# Mutating a nanobody against Brevundimonas VapC

The target was ribonuclease VapC from Brevundimonas, a member of a family of bacterial toxins that cleave RNA. The site was mostly helical, with a short adjoining loop, and mixed aromatic and aliphatic side chains with charged ones.

Target sequence: MKWLLDTNAFSEPGRARPDAGFADWFERTDEADMVLSVVTIGEMDRGLALMAEGARKIRLEAINRGALQAFDGHILPIDLRTARLWGDLSARLKADGLNFGVPDEMIAATALQHGLTVVSRDRRPFDASGCRVLSPWSE

Starting nanobody, the first lead: QVQLQESGGGLVQAGGSLRLSCAASGSISRFAARGWYRQAPGKQREFVAISAGGYEKYAGSVKGRFTISRDNAKNTVYLQMNSLEPEDTAVYYCNVETLIHEYWGQGTQVTVSA

This is the structural model for those sequences.
């Protein structure tokens, strides 16, 4: 397990023009090395709940629900260790005048706990948190 | 890159059954959603069934009569259609939705005679 995928990796599946850098990385990367946080599952569920009914929602809901089974054993929980790491991280960020919100900071704490590289389009919260970061997006 | 080939369509009497197959060439992500849509003459393409992992969803008009399934070893998704009615007459299209691509088959005709 190497790669902790942030929510924006799943934000727009089925786009007519997917980002070429992310697509190349995704196609050449072993899916067995990919993991998700439960926070990402929750953010995807929230996004779906806010969508209007229609064909796009049907497809994205199926991808989201299928991810729970496809990632079985690769979805990382927020446990006591994660929560303690987040507490220390949140305080350090606050001392530096930073606040990226609980979802991003919990993902960062999860990456630090498990020695994972965060794959994210917006690297700023994770760089500031001391994570290893990969941002394969072209733009 | 993925190419989709439907088969199993044809002419069937009302009350009969058909099994559609959609074979995919190339590797499909385990995150992919695979589904069936149909388009009757003079109508818009409409959702029939979708599967991703163990998740399944059906259009209300086919629930209880149609079953989607998959054989990952053959890279194939199936639509078992039972208790067919003339209003099920349509071109049936296979769809694969991944994180980065959307694929469609060419379609297979299903005709249900009274």
């Amino acid at each position: 397990m190497k790669w902790l995928l942030d929510t924006n990796a799943f934000s727009e599946p089925g786009r007519a023009r997917p980002d070429a850098g992310f697509a190349d990385w995704f196609e050449r990367t072993d899916e067995a090395d990919m993991v998700l946080s439960v926070v990402t599952i929750g953010e995807m569920d929230r996004g779906l709940a806010l969508m209007a009914e229609g064909a796009r929602k049907i497809r994205l809901e199926a991808i989201n629900r299928g991810a729970l089974q496809a990632f079985d054993g690769h979805i990382l929980p927020i446990d006591l260790r994660t929560a303690r790491l987040w507490g220390d991280l949140s305080a350090r960020l606050k001392a530096d005048g930073l606040n990226f919100g609980v979802p991003d900071e919990m993902i960062a704490a999860t990456a630090l706990q498990h020695g994972l590289t965060v794959v994210s389009r917006d690297r700023r919260p994770f760089d500031a948190s001391g994570c290893r970061v990969l941002s394969p997006w072209s733009e | 890159q993925v190419q989709l080939q439907e088969s199993g369509g044809g002419l069937v009497q009302a009350g009969g059954s058909l099994r559609l197959s959609c074979a995919a060439s190339g590797s499909i992500s385990r995150f992919a959603a695979r589904g069936w849509y149909r388009q009757a003459p003079g109508k818009q393409r409409e959702f029939v069934a979708i599967s991703a992992g163990g998740y399944e969803k059906y259009a209300g008009s086919v629930k209880g009569r149609f079953t989607i399934s998959r054989d990952n070893a053959k890279n194939t998704v199936y639509l078992q259609m039972n208790s067919l009615e003339p209003e099920d007459t349509a071109v049936y299209y296979c769809n694969v939705e991944t994180l980065i691509h959307e694929y469609w088959g060419q379609g297979t005709q299903v005709t249900v005679s009274a």

Nothing here was made or assayed; all structures and binding effects were computed. Residues are numbered sequentially along each chain, not by an antibody scheme, and every mutation is in the binder.

## 1. p.Gly54Trp and p.Tyr55Ile

In CDR2, the Gly54 backbone hydrogen-bonded to target Gln69, while Tyr55 lay against target Glu61, Ala62 and Arg65. With both mutations, predicted binding fell sharply. No reliable pose emerged. Added bulk at 54 or the missing ring at 55 could have been responsible.

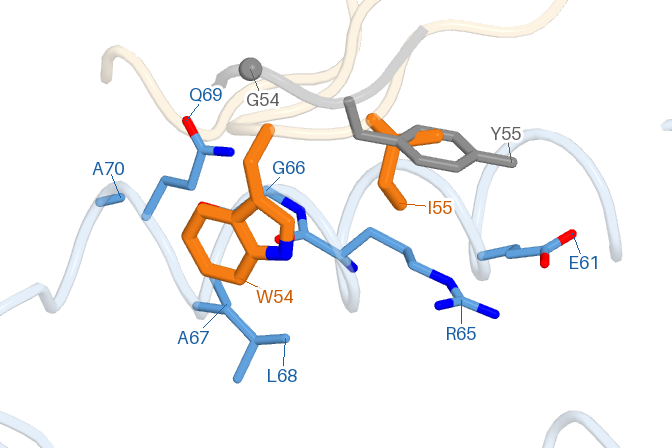
p.Gly54Trp and p.Tyr55Ile laid onto the earlier pose near target Glu61, Arg65 and Gln69, with old side chains gray, new ones orange and target residues blue. Dashes in these pictures mark polar contacts in a single prediction; the discussion ignores those that don't recur across predictions.

## 2. p.Tyr55Phe

This mutation removed only the hydroxyl from the ring beside target Glu61, Ala62 and Arg65. The variant was predicted to bind about as well as the current lead and was not kept. Phe55 retained those contacts, suggesting that the hydroxyl was dispensable.

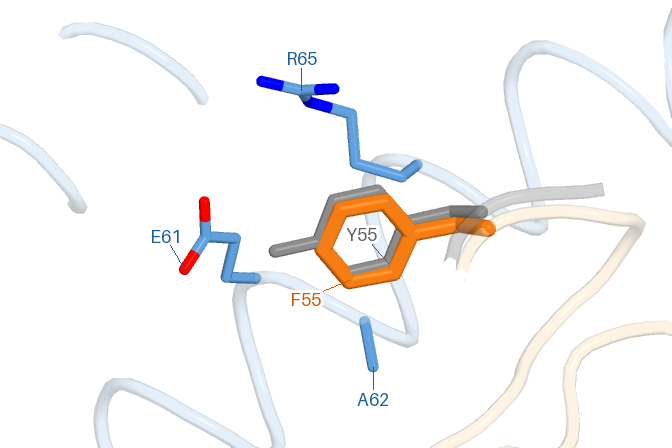
p.Tyr55Phe beside target Glu61, Ala62 and Arg65.

## 3. p.Phe31Leu

Phe31 in CDR1 touched target Phe26, Glu31, Ala70 and Phe71. With leucine there, the modelled binder held the target about as firmly, and the lead stood. Leu31 met target Phe26, Ala67 and Phe71, so this largely nonpolar patch apparently did not require an aromatic partner.

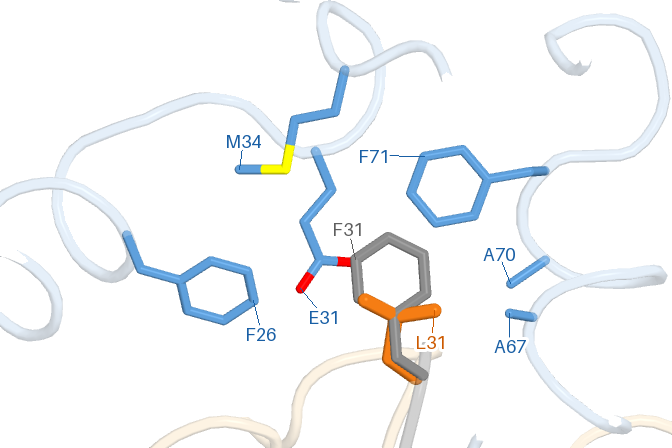
p.Phe31Leu near target Phe26, Ala67 and Phe71.

## 4. p.Glu102Tyr

Glu102 in CDR3 only grazed target Arg59. Tyrosine was expected to leave affinity essentially intact and was not adopted. Tyr102 found no lasting partner, although binder Ala33 gained contact with target Ala62. The position seemed peripheral in this design.

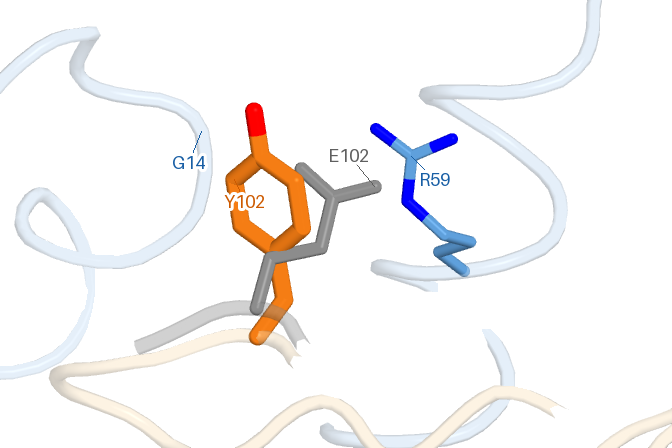
p.Glu102Tyr with target Gly14 and Arg59.

## 5. p.Arg30Phe

Arg30 in CDR1 formed a salt bridge with target Glu31 and hydrogen bonds to both Glu31 and target Ala70. The prediction for phenylalanine was impaired binding, so the lead stayed. Phe30 still touched both residues, but those polar bonds vanished, as did the bond from binder Ser29 to target Glu31. A nonpolar ring probably suited this acidic spot poorly.

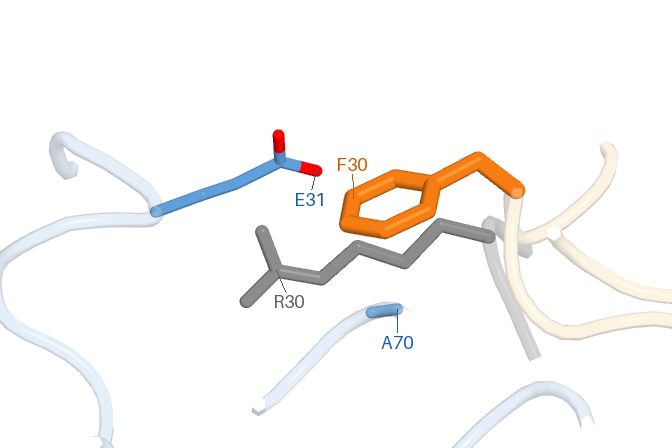
p.Arg30Phe near target Glu31 and Ala70, with the old binder laid onto the new pose.

## 6. p.Phe31Val

Valine replaced the CDR1 ring that touched target Phe26, Glu31, Ala70 and Phe71. Predicted binding went up, and this design became the current lead. Val31 nestled against target Ala67 and Phe71, and binder Ala33 reached target Ala62. A side chain more compact than phenylalanine or leucine may have let the loop settle closer while remaining hydrophobic.

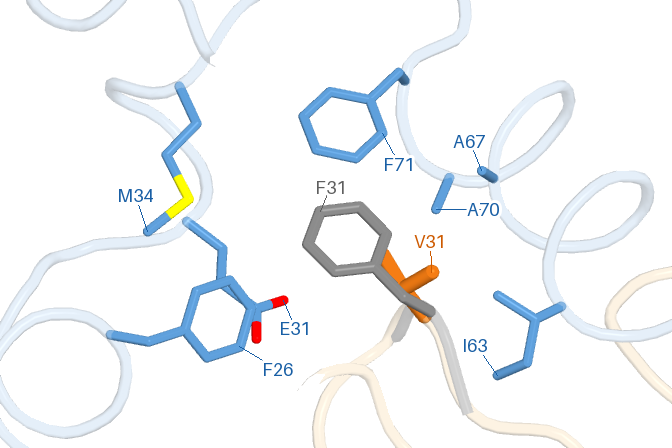
p.Phe31Val near target Phe26, Ala67 and Phe71.

## 7. p.Val31Asn

The newly installed Val31, against target Ala67 and Phe71, was changed to asparagine. This variant was predicted to bind far worse and was dropped. Asn31 merely brushed target Phe10, Ile63, Gly66, Ala67 and Phe71. Small size was evidently not enough: an amide likely paid to shed water among these nonpolar residues and gained little back.

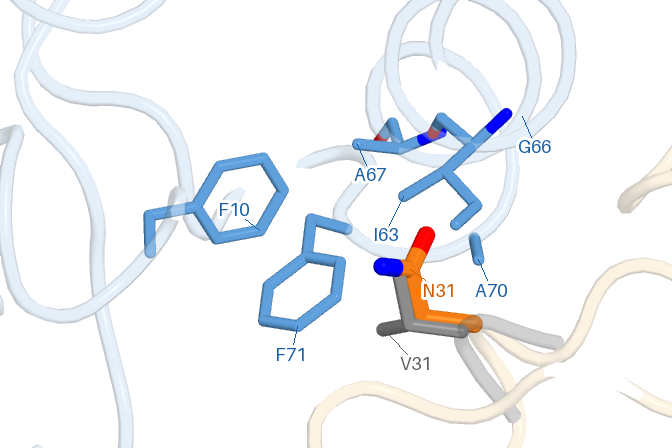
p.Val31Asn among target Phe10, Ile63, Ala67 and Phe71.

## 8. p.Ile100Val

Ile100 in CDR3 rested on target Phe22, Ala23, Phe26 and Glu27. With valine, the modelled grip was about as firm, leaving the lead unchanged. Val100 reached the same residues, so the extra carbon of isoleucine seemed to add little.

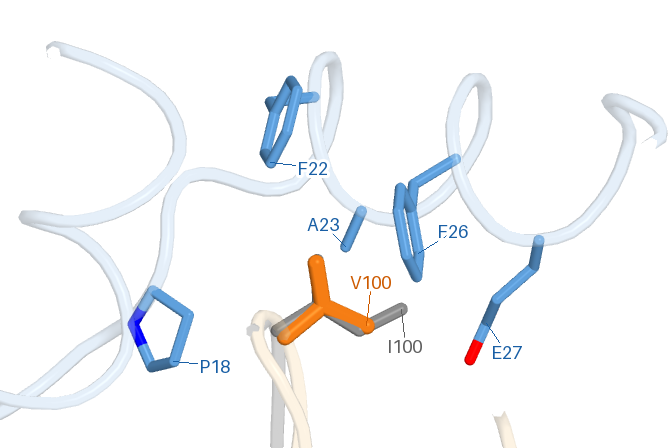
p.Ile100Val against target Phe22, Ala23, Phe26 and Glu27.

## 9. p.Glu97Leu

Glu97 in CDR3 made a salt bridge with target Arg59, touched target Pro13 and hydrogen-bonded to the target Gly14 backbone. Leucine was expected to raise affinity, and this design took over as the current lead. Leu97 lay against target Arg59 and Ile63, while binder Lys57 gained contact with target Ile58. Covering isoleucine and the aliphatic stem of arginine was plausibly worth more than the polar bonds, which carry a desolvation cost.

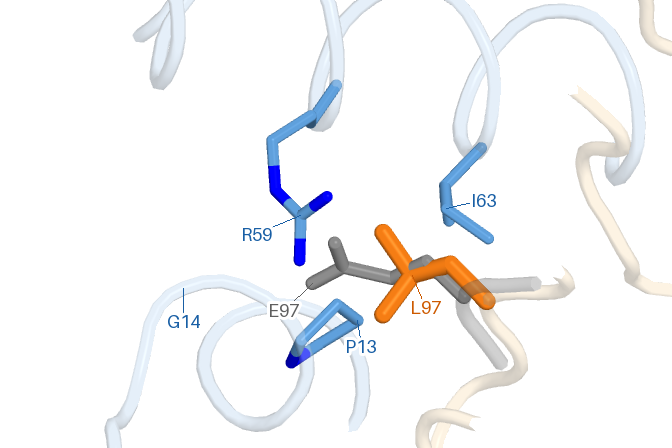
p.Glu97Leu near target Pro13, Gly14, Arg59 and Ile63.

## 10. p.Arg30Thr and p.Lys57Ile

Arg30 was bonded to target Glu31 and Ala70, and Lys57 in CDR2 touched target Ile58. The prediction for the pair was severely impaired binding, and neither was kept. Thr30 managed a hydrogen bond to target Glu31 and Ile57 still met target Ile58, but binder Val31 lost its contacts. Losing arginine may have mattered, as in design 5, though the mutations were not separated.

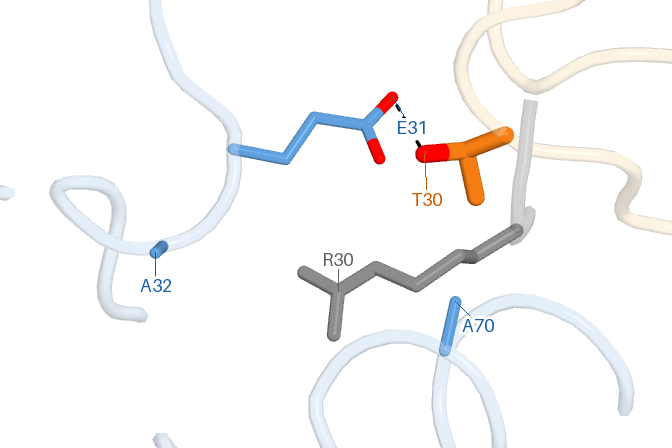
p.Arg30Thr near target Glu31, Ala32 and Ala70.

## 11. p.Ile50Ser

Ile50 in CDR2 leaned on target Arg59 and Ala62. With serine, predicted binding dropped steeply, so isoleucine stayed. The variant could not be placed reliably on the target. A small polar side chain presumably left a gap in the hydrophobic cover over this helix.

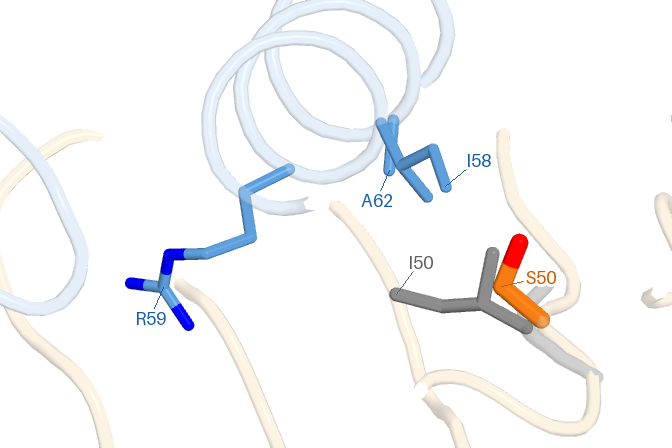
p.Ile50Ser near target Ile58, Arg59 and Ala62.

## 12. p.Ala33Ile

Ala33 in CDR1 sat against target Ala62 and Ile63. The isoleucine variant was predicted to bind much worse and was set aside. Ile33 touched the same residues, while binder Tyr55 lost a hydrogen bond to target Glu61. The contacts hardly explained so large an effect; crowding was one possibility.

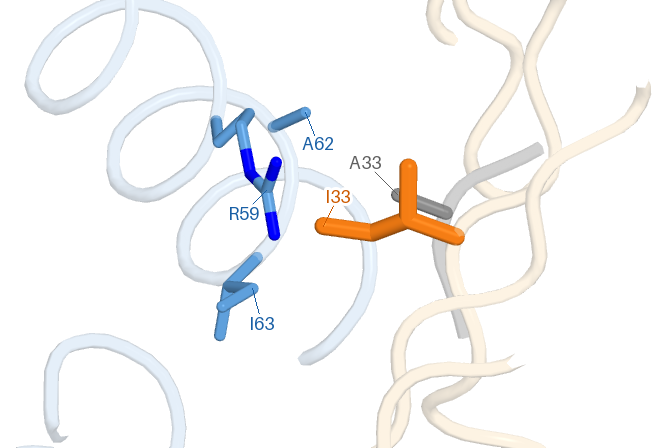
p.Ala33Ile beside target Arg59, Ala62 and Ile63.

## 13. p.Leu99His

Leu99 in CDR3 contacted target Phe10, Pro13 and Phe26. With histidine, the modelled binder held on less firmly, and the lead remained. His99 kept the phenylalanines but lost the proline, and binder Arg30 lost hydrogen bonds to target Glu31 and Ala70. A flat, polar ring probably fitted this hydrophobic patch less well.

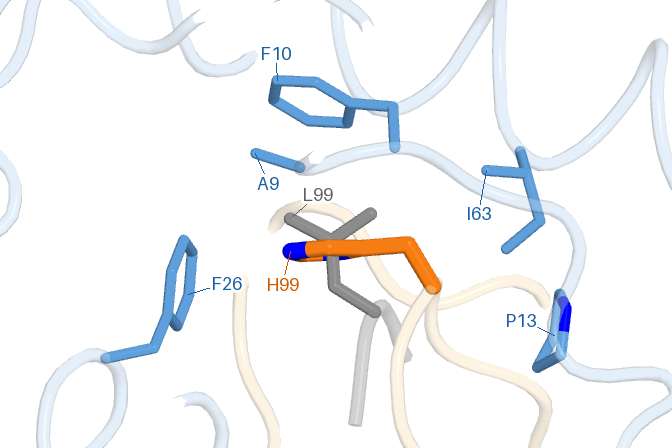
p.Leu99His near target Phe10, Pro13 and Phe26.

## 14. p.Ala32Asn and p.Tyr55Phe

Ala32 in CDR1 skimmed target Ile63; Tyr55 touched target Glu61, Ala62 and Arg65 and hydrogen-bonded to Glu61. Together the mutations were expected to raise affinity, and both entered the current lead.

Asn32 only brushed target Ile63 and Gly66, while Phe55 kept the ring contacts. Binder Thr98 gained a backbone hydrogen bond with target Gly14 and binder Ile100 reached target Pro18, although binder Arg30 lost its salt bridge. A small repositioning may have helped. Phe55 alone had been neutral, but in a different background, so the gain could not be assigned to Asn32.

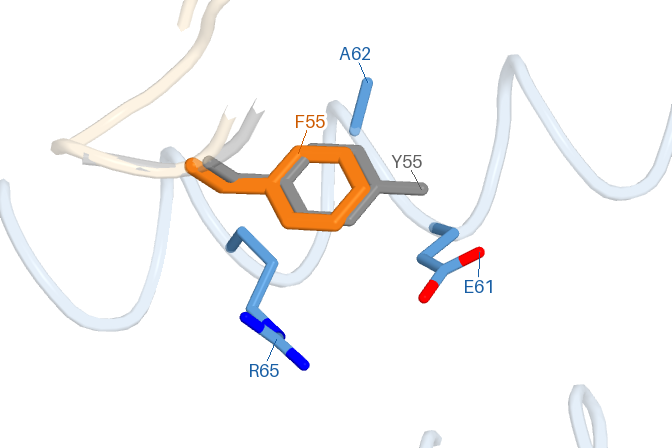
p.Tyr55Phe against target Glu61, Ala62 and Arg65.

## 15. p.Gly54Asp

By now Gly54 in CDR2 had no persistent target contact. The prediction for aspartate was essentially unaltered binding, and glycine was retained. Asp54 restored the backbone hydrogen bond to target Gln69, which apparently added little. Glycine was therefore not obligatory here.

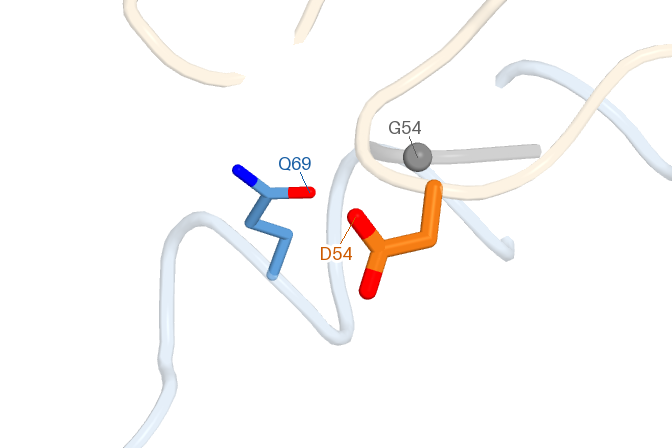
p.Gly54Asp near target Gln69.

## 16. p.Phe55Leu and p.Leu99Asn

Phe55 covered target Glu61, Ala62 and Arg65, and Leu99 touched target Phe10 and Phe26. With both replaced, predicted binding fell heavily, and the lead stood. No trustworthy pose was found. The result echoed both the ring removal in design 1 and the polar substitution in design 13, so either mutation could have contributed.

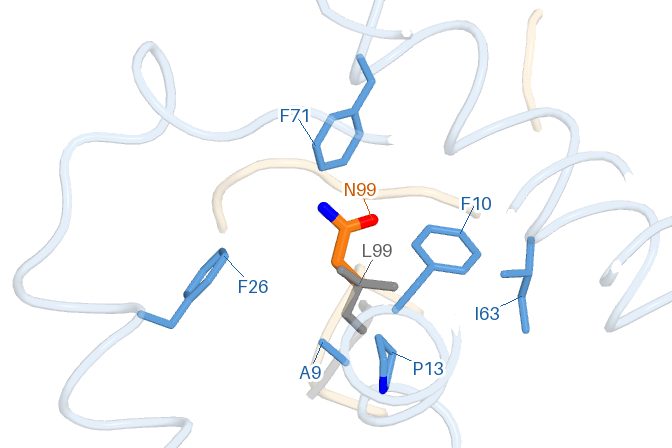
p.Leu99Asn near target Phe10, Pro13, Phe26 and Phe71.

## 17. p.Thr98Ala

Thr98 in CDR3 shared a backbone-to-backbone hydrogen bond with target Gly14. The alanine variant was predicted to bind worse and was not kept. Ala98 lacked that bond and only grazed target Pro13 and Ile63, and binder Ile100 lost target Pro18. Since alanine has the same backbone groups, threonine probably helped by shaping the loop.

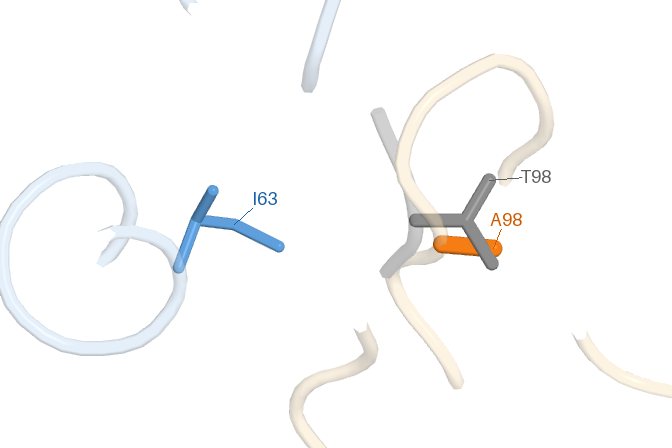
p.Thr98Ala near target Ile63.

## The final design

Design 14 was the best overall, carrying p.Phe31Val, p.Ala32Asn, p.Tyr55Phe and p.Glu97Leu. Its interface was confidently modelled, and its predicted binding was far better than that of the starting nanobody.

Final sequence: QVQLQESGGGLVQAGGSLRLSCAASGSISRVNARGWYRQAPGKQREFVAISAGGFEKYAGSVKGRFTISRDNAKNTVYLQMNSLEPEDTAVYYCNVLTLIHEYWGQGTQVTVSA

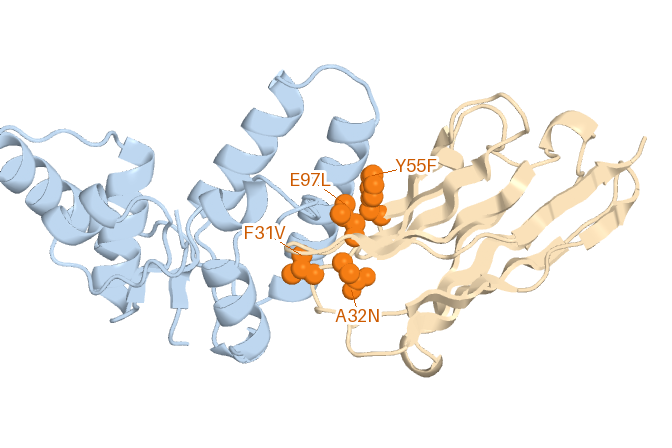
The final complex, with the target pale blue, the binder pale orange and side chains that differ from the start as orange spheres.

## What the target wants from a binder

The predictions favored a closely fitted hydrophobic center. At binder position 31, valine against target Ala67 and Phe71 did best. Binder Ala33 and Ile50 covered target Ala62, and leucine outdid glutamate at 97, against target Arg59 and Ile63. Binder Leu99 met target Phe10 and Phe26, while isoleucine or valine served at 100, over target Phe22, Ala23 and Phe26. Either aromatic residue tried at 55 suited target Glu61, Ala62 and Arg65, though ring removal was tried only alongside other mutations.

Around that center, the predictions favored keeping binder Arg30 by target Glu31 and binder Thr98 by the target Gly14 backbone. Binder Ser29 and His101 added hydrogen bonds to target Glu31 and Glu27, respectively, but were never varied. Aspartate at 54 and tyrosine at 102 were tolerated. The changes to avoid, on these predictions, were polar side chains at 31, 50 and 99, extra bulk at 33, and replacement of Arg30 or Thr98.